# Reading a nanobody interface, edit by edit

Our starting design is a 124-residue nanobody, modelled with its CDR2 and CDR3 loops against bacterial 6-carboxy-5,6,7,8-tetrahydropterin synthase.

Target: MPQNPFICKKVSFEAGHRLPHHHSKCKNLHGHHYELEVMIGGPLSLDQQSSSYGMVADFHDLKHILKKHILEPWDHAFFVYEKDLELLNFLNSLPEHKTVVTPLPPTAEHLAQLAFNTLNQQMPQNWNLKIVRLYETPTCWAEVSNSLED

Starting design: QVQLVESGGGSVQAGGSLRLSCAASGSISSFQLMAWFRQAPGKGREGVAVITSSGTTYDAVKGRFTISQDNAKNTLYLQMNSLKPEDTAMYYCAAYATPSEWVQWFNEDWYDYWGQGTQVTVSS

CDR3 lies along the target strand containing Val101 and reaches the neighbouring helices, while CDR2 meets target Glu82, Leu88 and Asn89. Numbering is sequential along each chain, not by an antibody scheme.

Every structure and binding effect here is a computed prediction, not a measurement. Each variant is compared with the template, the best design up to that point.

## 1. F106Q

Problem: Would you expect F106Q to loosen the binder's hold?

Solution: Yes, the predicted hold loosens greatly. Binder Phe106, in CDR3, rests against target Asn92 on a helix; with glutamine, no reliable pose emerges. A flexible, polar amide probably cannot replace the ring's broad nonpolar face.

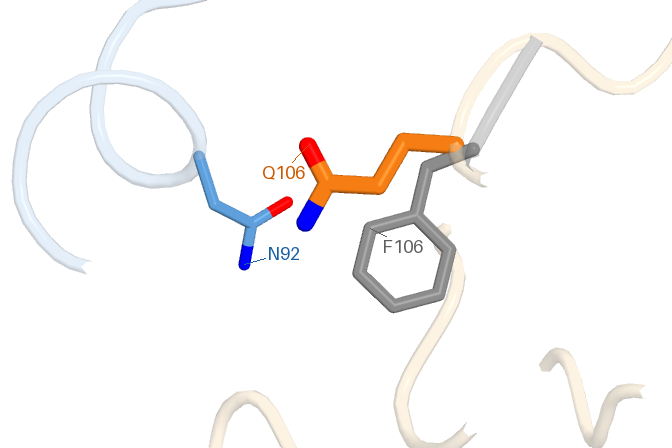
F106Q overlaid on the template's pose near target Asn92, with the old side chain gray, the new one orange and target residues blue. In every panel, a dashed line is a polar contact in that particular model; the description keeps to bonds found in a majority of the models.

## 2. Y58H+W102Q

Problem: What happens to binding with Y58H+W102Q?

Solution: It likely drops sharply. Binder Tyr58, in CDR2, lies against target Leu88 and Asn89, hydrogen-bonding to the latter. Binder Trp102, in CDR3, nestles among target Pro73, Trp74, Val100 and Leu114 and hydrogen-bonds to Thr118. The variant cannot be placed with confidence. Lost aromatic surface is a plausible cause, but neither edit is isolated.

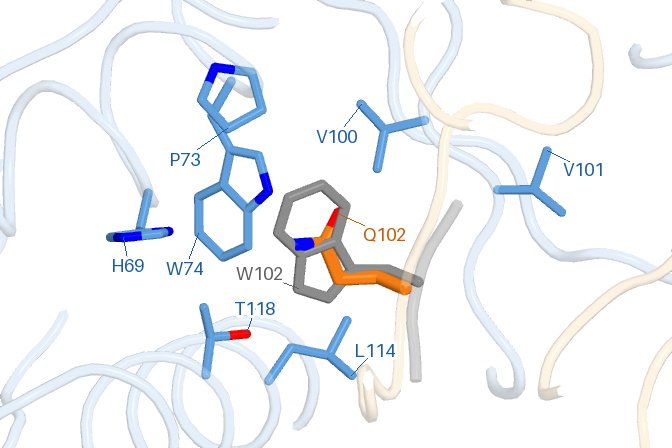
W102Q among target Pro73, Trp74, Val100, Leu114 and Thr118.

## 3. P99A

Problem: Would P99A likely compromise the hold?

Solution: Unlikely; the hold would probably tighten. Binder Pro99, in CDR3, only grazes target Gln121, whereas alanine makes a backbone hydrogen bond to it. Removing proline's ring frees an NH and relaxes the backbone, either of which might permit that bond. P99A enters the template.

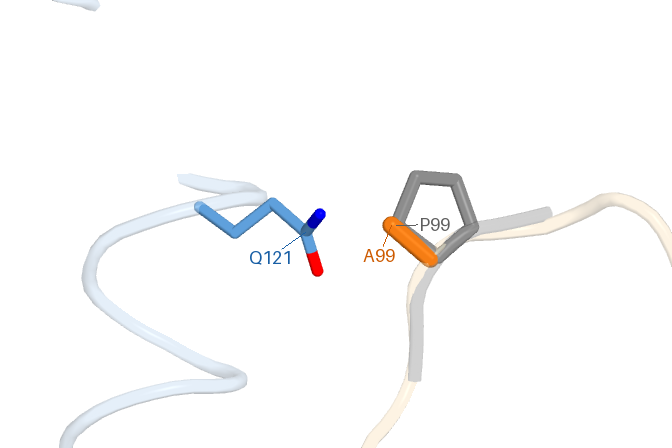
P99A beside target Gln121.

## 4. S54G+F106S

Problem: Up, down or flat: where does S54G+F106S take binding?

Solution: Far down, by prediction. Binder Ser54, in CDR2, hardly meets target Glu82, while Phe106 now covers target Leu88 as well as Asn92. The variant's pose is uncertain. Losing the ring is the likelier cause, given F106Q, though glycine may also loosen CDR2.

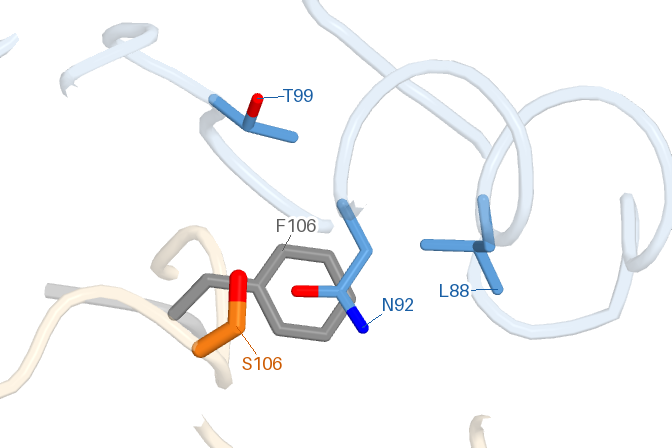
F106S overlaid on the template's pose near target Leu88, Asn92 and Thr99.

## 5. T56S+F106A

Problem: How is binding affected by T56S+F106A?

Solution: Very negatively, in the model. Binder Thr56, in CDR2, leans on target Glu82 and hydrogen-bonds to it. Serine keeps the hydroxyl but lacks the methyl, and alanine offers little to cover target Leu88. No dependable pose results, and the two effects cannot be separated.

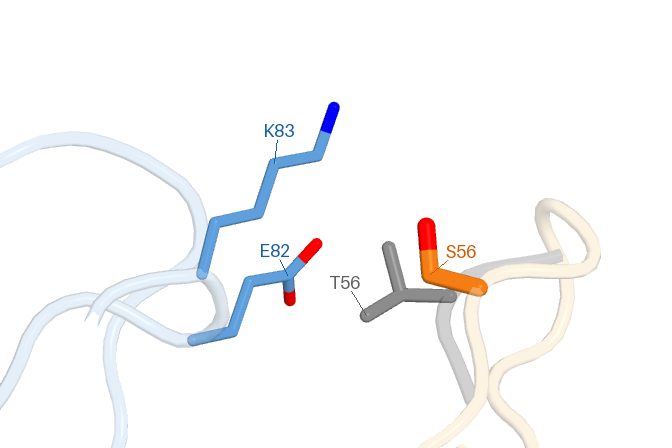
T56S overlaid on the template's pose near target Glu82 and Lys83.

## 6. F106H

Problem: Would you expect F106H to weaken the grip?

Solution: Yes, the computed grip is far weaker. Phenylalanine's contacts with target Leu88 and Asn92 give way to an unresolved pose. Histidine is aromatic but smaller and more polar, so a ring alone seems insufficient.

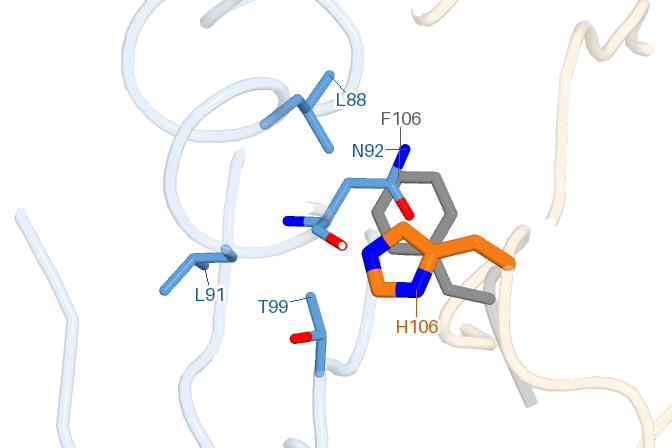
F106H overlaid on the template's pose near target Leu88, Leu91, Asn92 and Thr99.

## 7. W102L+F106Y

Problem: What happens to binding with W102L+F106Y?

Solution: It likely falls steeply, and the pose becomes unreliable. Leucine is nonpolar but lacks tryptophan's breadth and cannot offer a side-chain hydrogen bond to target Thr118. Tyrosine adds a hydroxyl to the ring that sits by target Leu88. Either could be responsible.

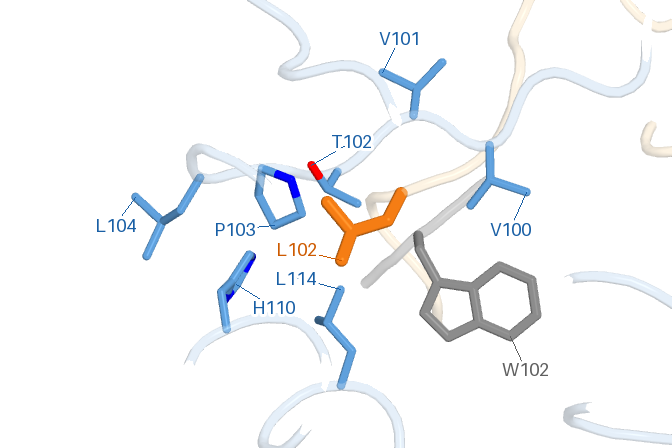
W102L overlaid on the template's pose near target Val100, Val101, Pro103 and Leu114.

## 8. T52Y+Y58L

Problem: Would T52Y+Y58L likely compromise the hold?

Solution: Yes, probably severely. Binder Leu58 still meets target Leu88, but gives up tyrosine's hydrogen bonds to Asn89 and, in this template, Asn92. In CDR2, Tyr52 brushes target Glu82 as threonine did, plus Val101. Binder Ser54 gains a hydrogen bond to Glu82, but Thr56 and Trp105 lose hold of that residue. The damage may come from both sites.

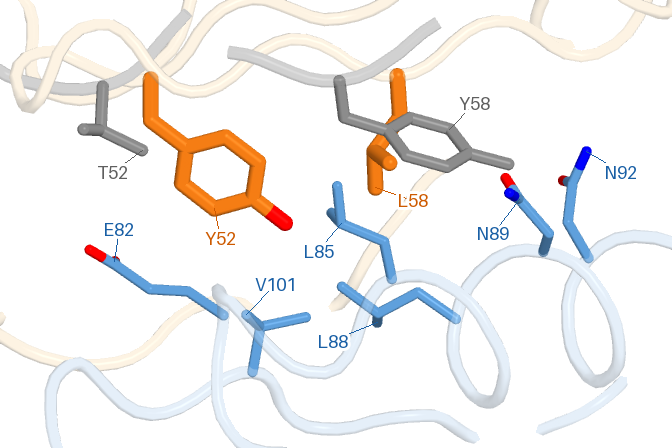
Y58L and T52Y near target Glu82, Leu88, Asn89, Asn92 and Val101.

## 9. D59L+W110Y

Problem: Up, down or flat for D59L+W110Y?

Solution: Down, the prediction says. Binder position 59, in CDR2, skims target Asn89 before and after. In CDR3, Tyr110 loses tryptophan's faint contact with target Pro73, while binder Gly47 gains a backbone hydrogen bond to target Asn92. These small shifts do not explain the decline.

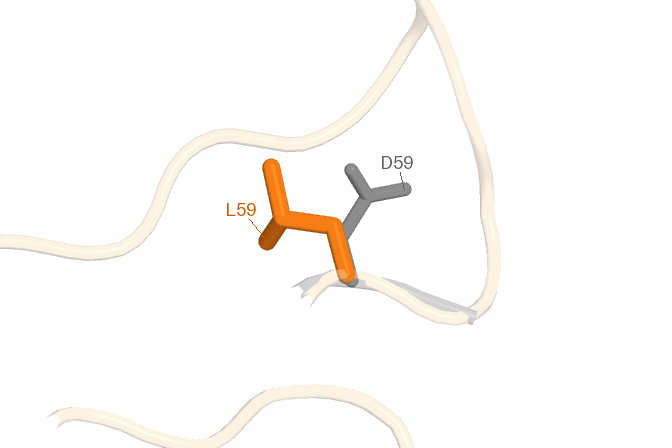
D59L, with no target residue close enough to draw.

## 10. Q104W

Problem: How is binding affected by Q104W?

Solution: Predicted binding suffers badly. Binder Gln104, in CDR3, hydrogen-bonds to the backbone of target Pro73 and touches Val100. Tryptophan lies against target Lys98 and Thr99 instead. Added bulk apparently cannot repay the loss of a well-placed hydrogen bond.

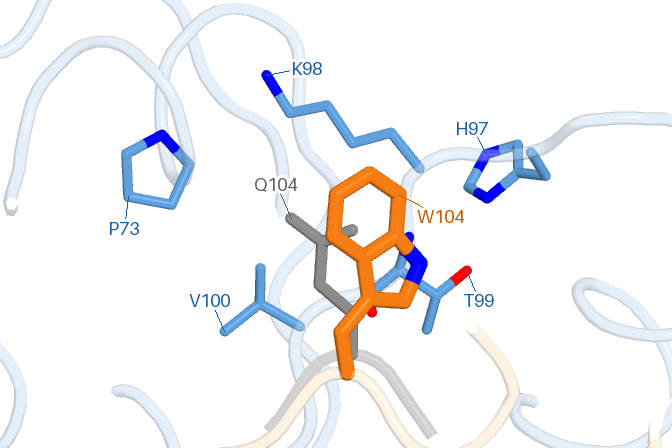
Q104W near target Pro73, Lys98, Thr99 and Val100.

## 11. T56N+E101R

Problem: Would you expect T56N+E101R to loosen the hold?

Solution: Yes, the modelled hold is much looser, with no trustworthy pose. Binder Glu101, in CDR3, lies along target Leu114 and Asn117 and hydrogen-bonds to the latter. Arginine reverses its charge and replaces an acceptor with donors, while Asn56 changes the shape presented to target Glu82. Either change might disrupt the fit.

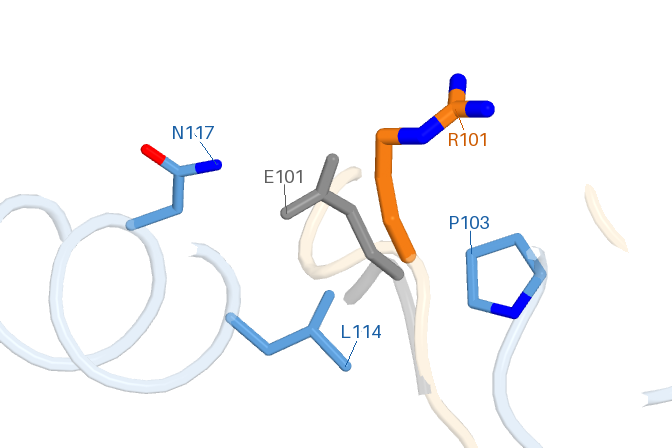
E101R near target Pro103, Leu114 and Asn117.

## 12. Y58M

Problem: What happens to binding with Y58M?

Solution: It likely goes down a long way. Methionine keeps contact with target Leu88 and Asn89 but loses the hydrogen bonds to Asn89 and Asn92. Since the leucine and histidine variants also fare poorly, this helix seems to need tyrosine's long, rigid reach and its hydroxyl.

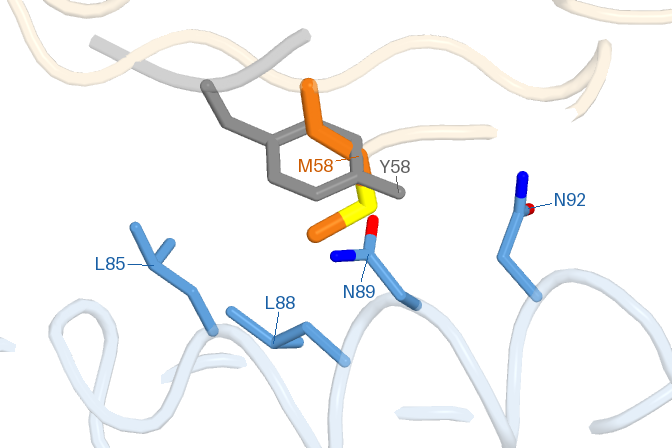
Y58M near target Leu85, Leu88, Asn89 and Asn92.

## 13. S54R+S100T

Problem: Would S54R+S100T likely compromise the hold?

Solution: Unlikely; it would probably strengthen. Where serine scarcely reached target Glu82, binder Arg54 forms a salt bridge with it and rests on target Pro103. In CDR3, Thr100 lightly touches target Thr118 and Gln121, where serine had no lasting contact. Charge pairing is an attractive explanation, but neither edit is tested alone. Both join the template.

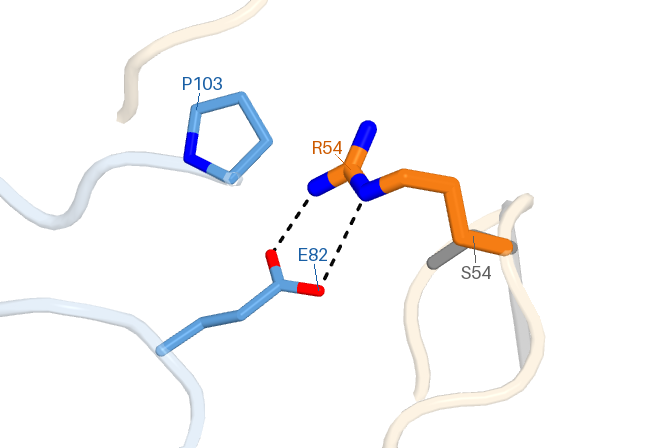
S54R beside target Glu82 and Pro103.

## 14. T56Y+F106Y

Problem: Up, down or flat for T56Y+F106Y?

Solution: Sharply down in the prediction, with the pose in doubt. Tyrosine may be too large for binder Thr56's place against target Glu82. Phe106 now sits among target Leu88, Asn92 and Thr99, where a hydroxyl might not fit. F106Y has only appeared in pairs, so its own cost is unknown.

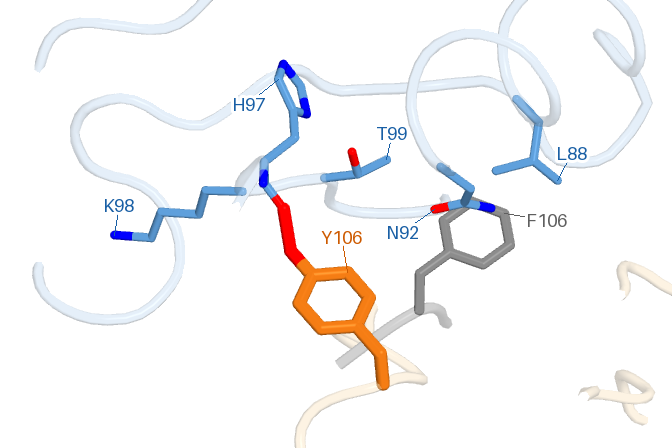
F106Y near target Leu88, Asn92, His97, Lys98 and Thr99.

## 15. D59L+Q104A

Problem: How is binding affected by D59L+Q104A?

Solution: The expected effect is strongly negative. Binder position 59 again stays marginal to target Asn89. Ala104 loses the hydrogen bond to target Pro73's backbone and merely grazes Thr99. Together with Q104W, this suggests that the bond matters, although D59L may contribute.

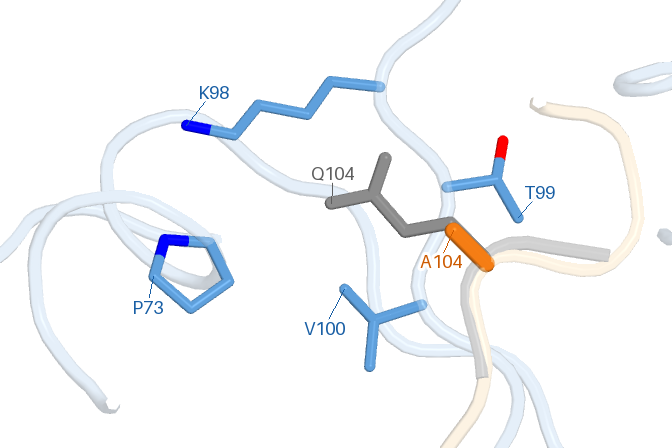
Q104A near target Pro73, Lys98, Thr99 and Val100.

## 16. Q32S+V103F

Problem: Would you expect Q32S+V103F to loosen the hold?

Solution: No, it is predicted to tighten. Binder position 32, in CDR1, has no persistent target contact either way. In CDR3, Phe103 keeps valine's backbone-to-backbone hydrogen bond with target Val101. Binder Ala99 regains its backbone bond to target Gln121, which had lapsed in the template. The loop may settle better, but the contacts do not reveal which edit helps. Both are kept.

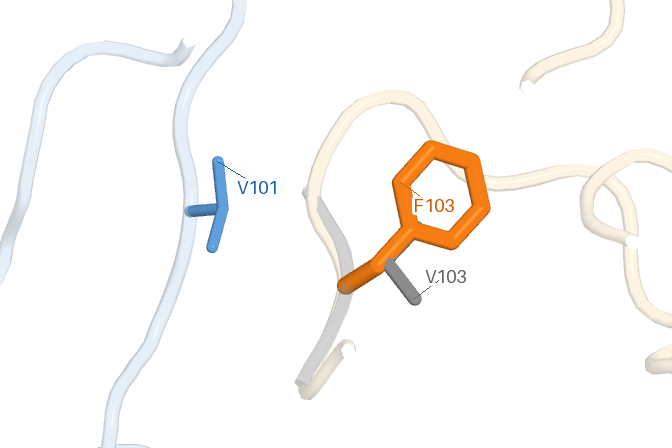
V103F beside target Val101.

## What the target asks of a binder

The best design carries Q32S+S54R+P99A+S100T+V103F. Its predicted binding is far better than the start's, and its interface is modelled with confidence.

Final design: QVQLVESGGGSVQAGGSLRLSCAASGSISSFSLMAWFRQAPGKGREGVAVITSRGTTYDAVKGRFTISQDNAKNTLYLQMNSLKPEDTAMYYCAAYATATEWFQWFNEDWYDYWGQGTQVTVSS

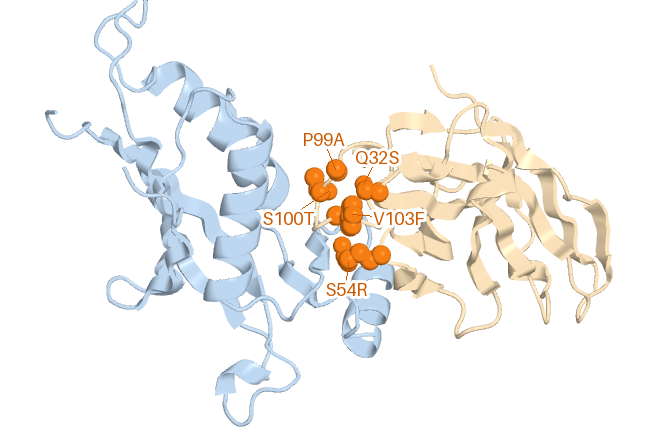
The final complex, target pale blue and binder pale orange, with side chains that differ from the start as orange spheres.

The predictions favor an aromatic core in the binder's CDR3: Trp102 in the nonpolar patch around target Trp74 and Leu114, and Phe106 against target Leu88, Asn92 and Thr99. Binder Trp105 spans target Glu82, Leu88 and Val101, though it is never varied. Binder position 103 pairs with the target strand through its backbone and accepts valine or phenylalanine.

Around that core, they favor precisely placed polar groups: binder Tyr58 for target Asn89, Gln104 for the backbone of target Pro73, and alanine over proline at binder position 99, by target Gln121. On evidence from paired edits only, they also favor binder Arg54 and Thr56 at target Glu82, and binder Glu101 at target Asn117.

They disfavor smaller or more polar replacements for the binder's interface aromatics, and trading the hydrogen bonds of Tyr58 or Gln104 for nonpolar contact. The predicted gains come from keeping these anchors and editing side chains that had little contact with the target.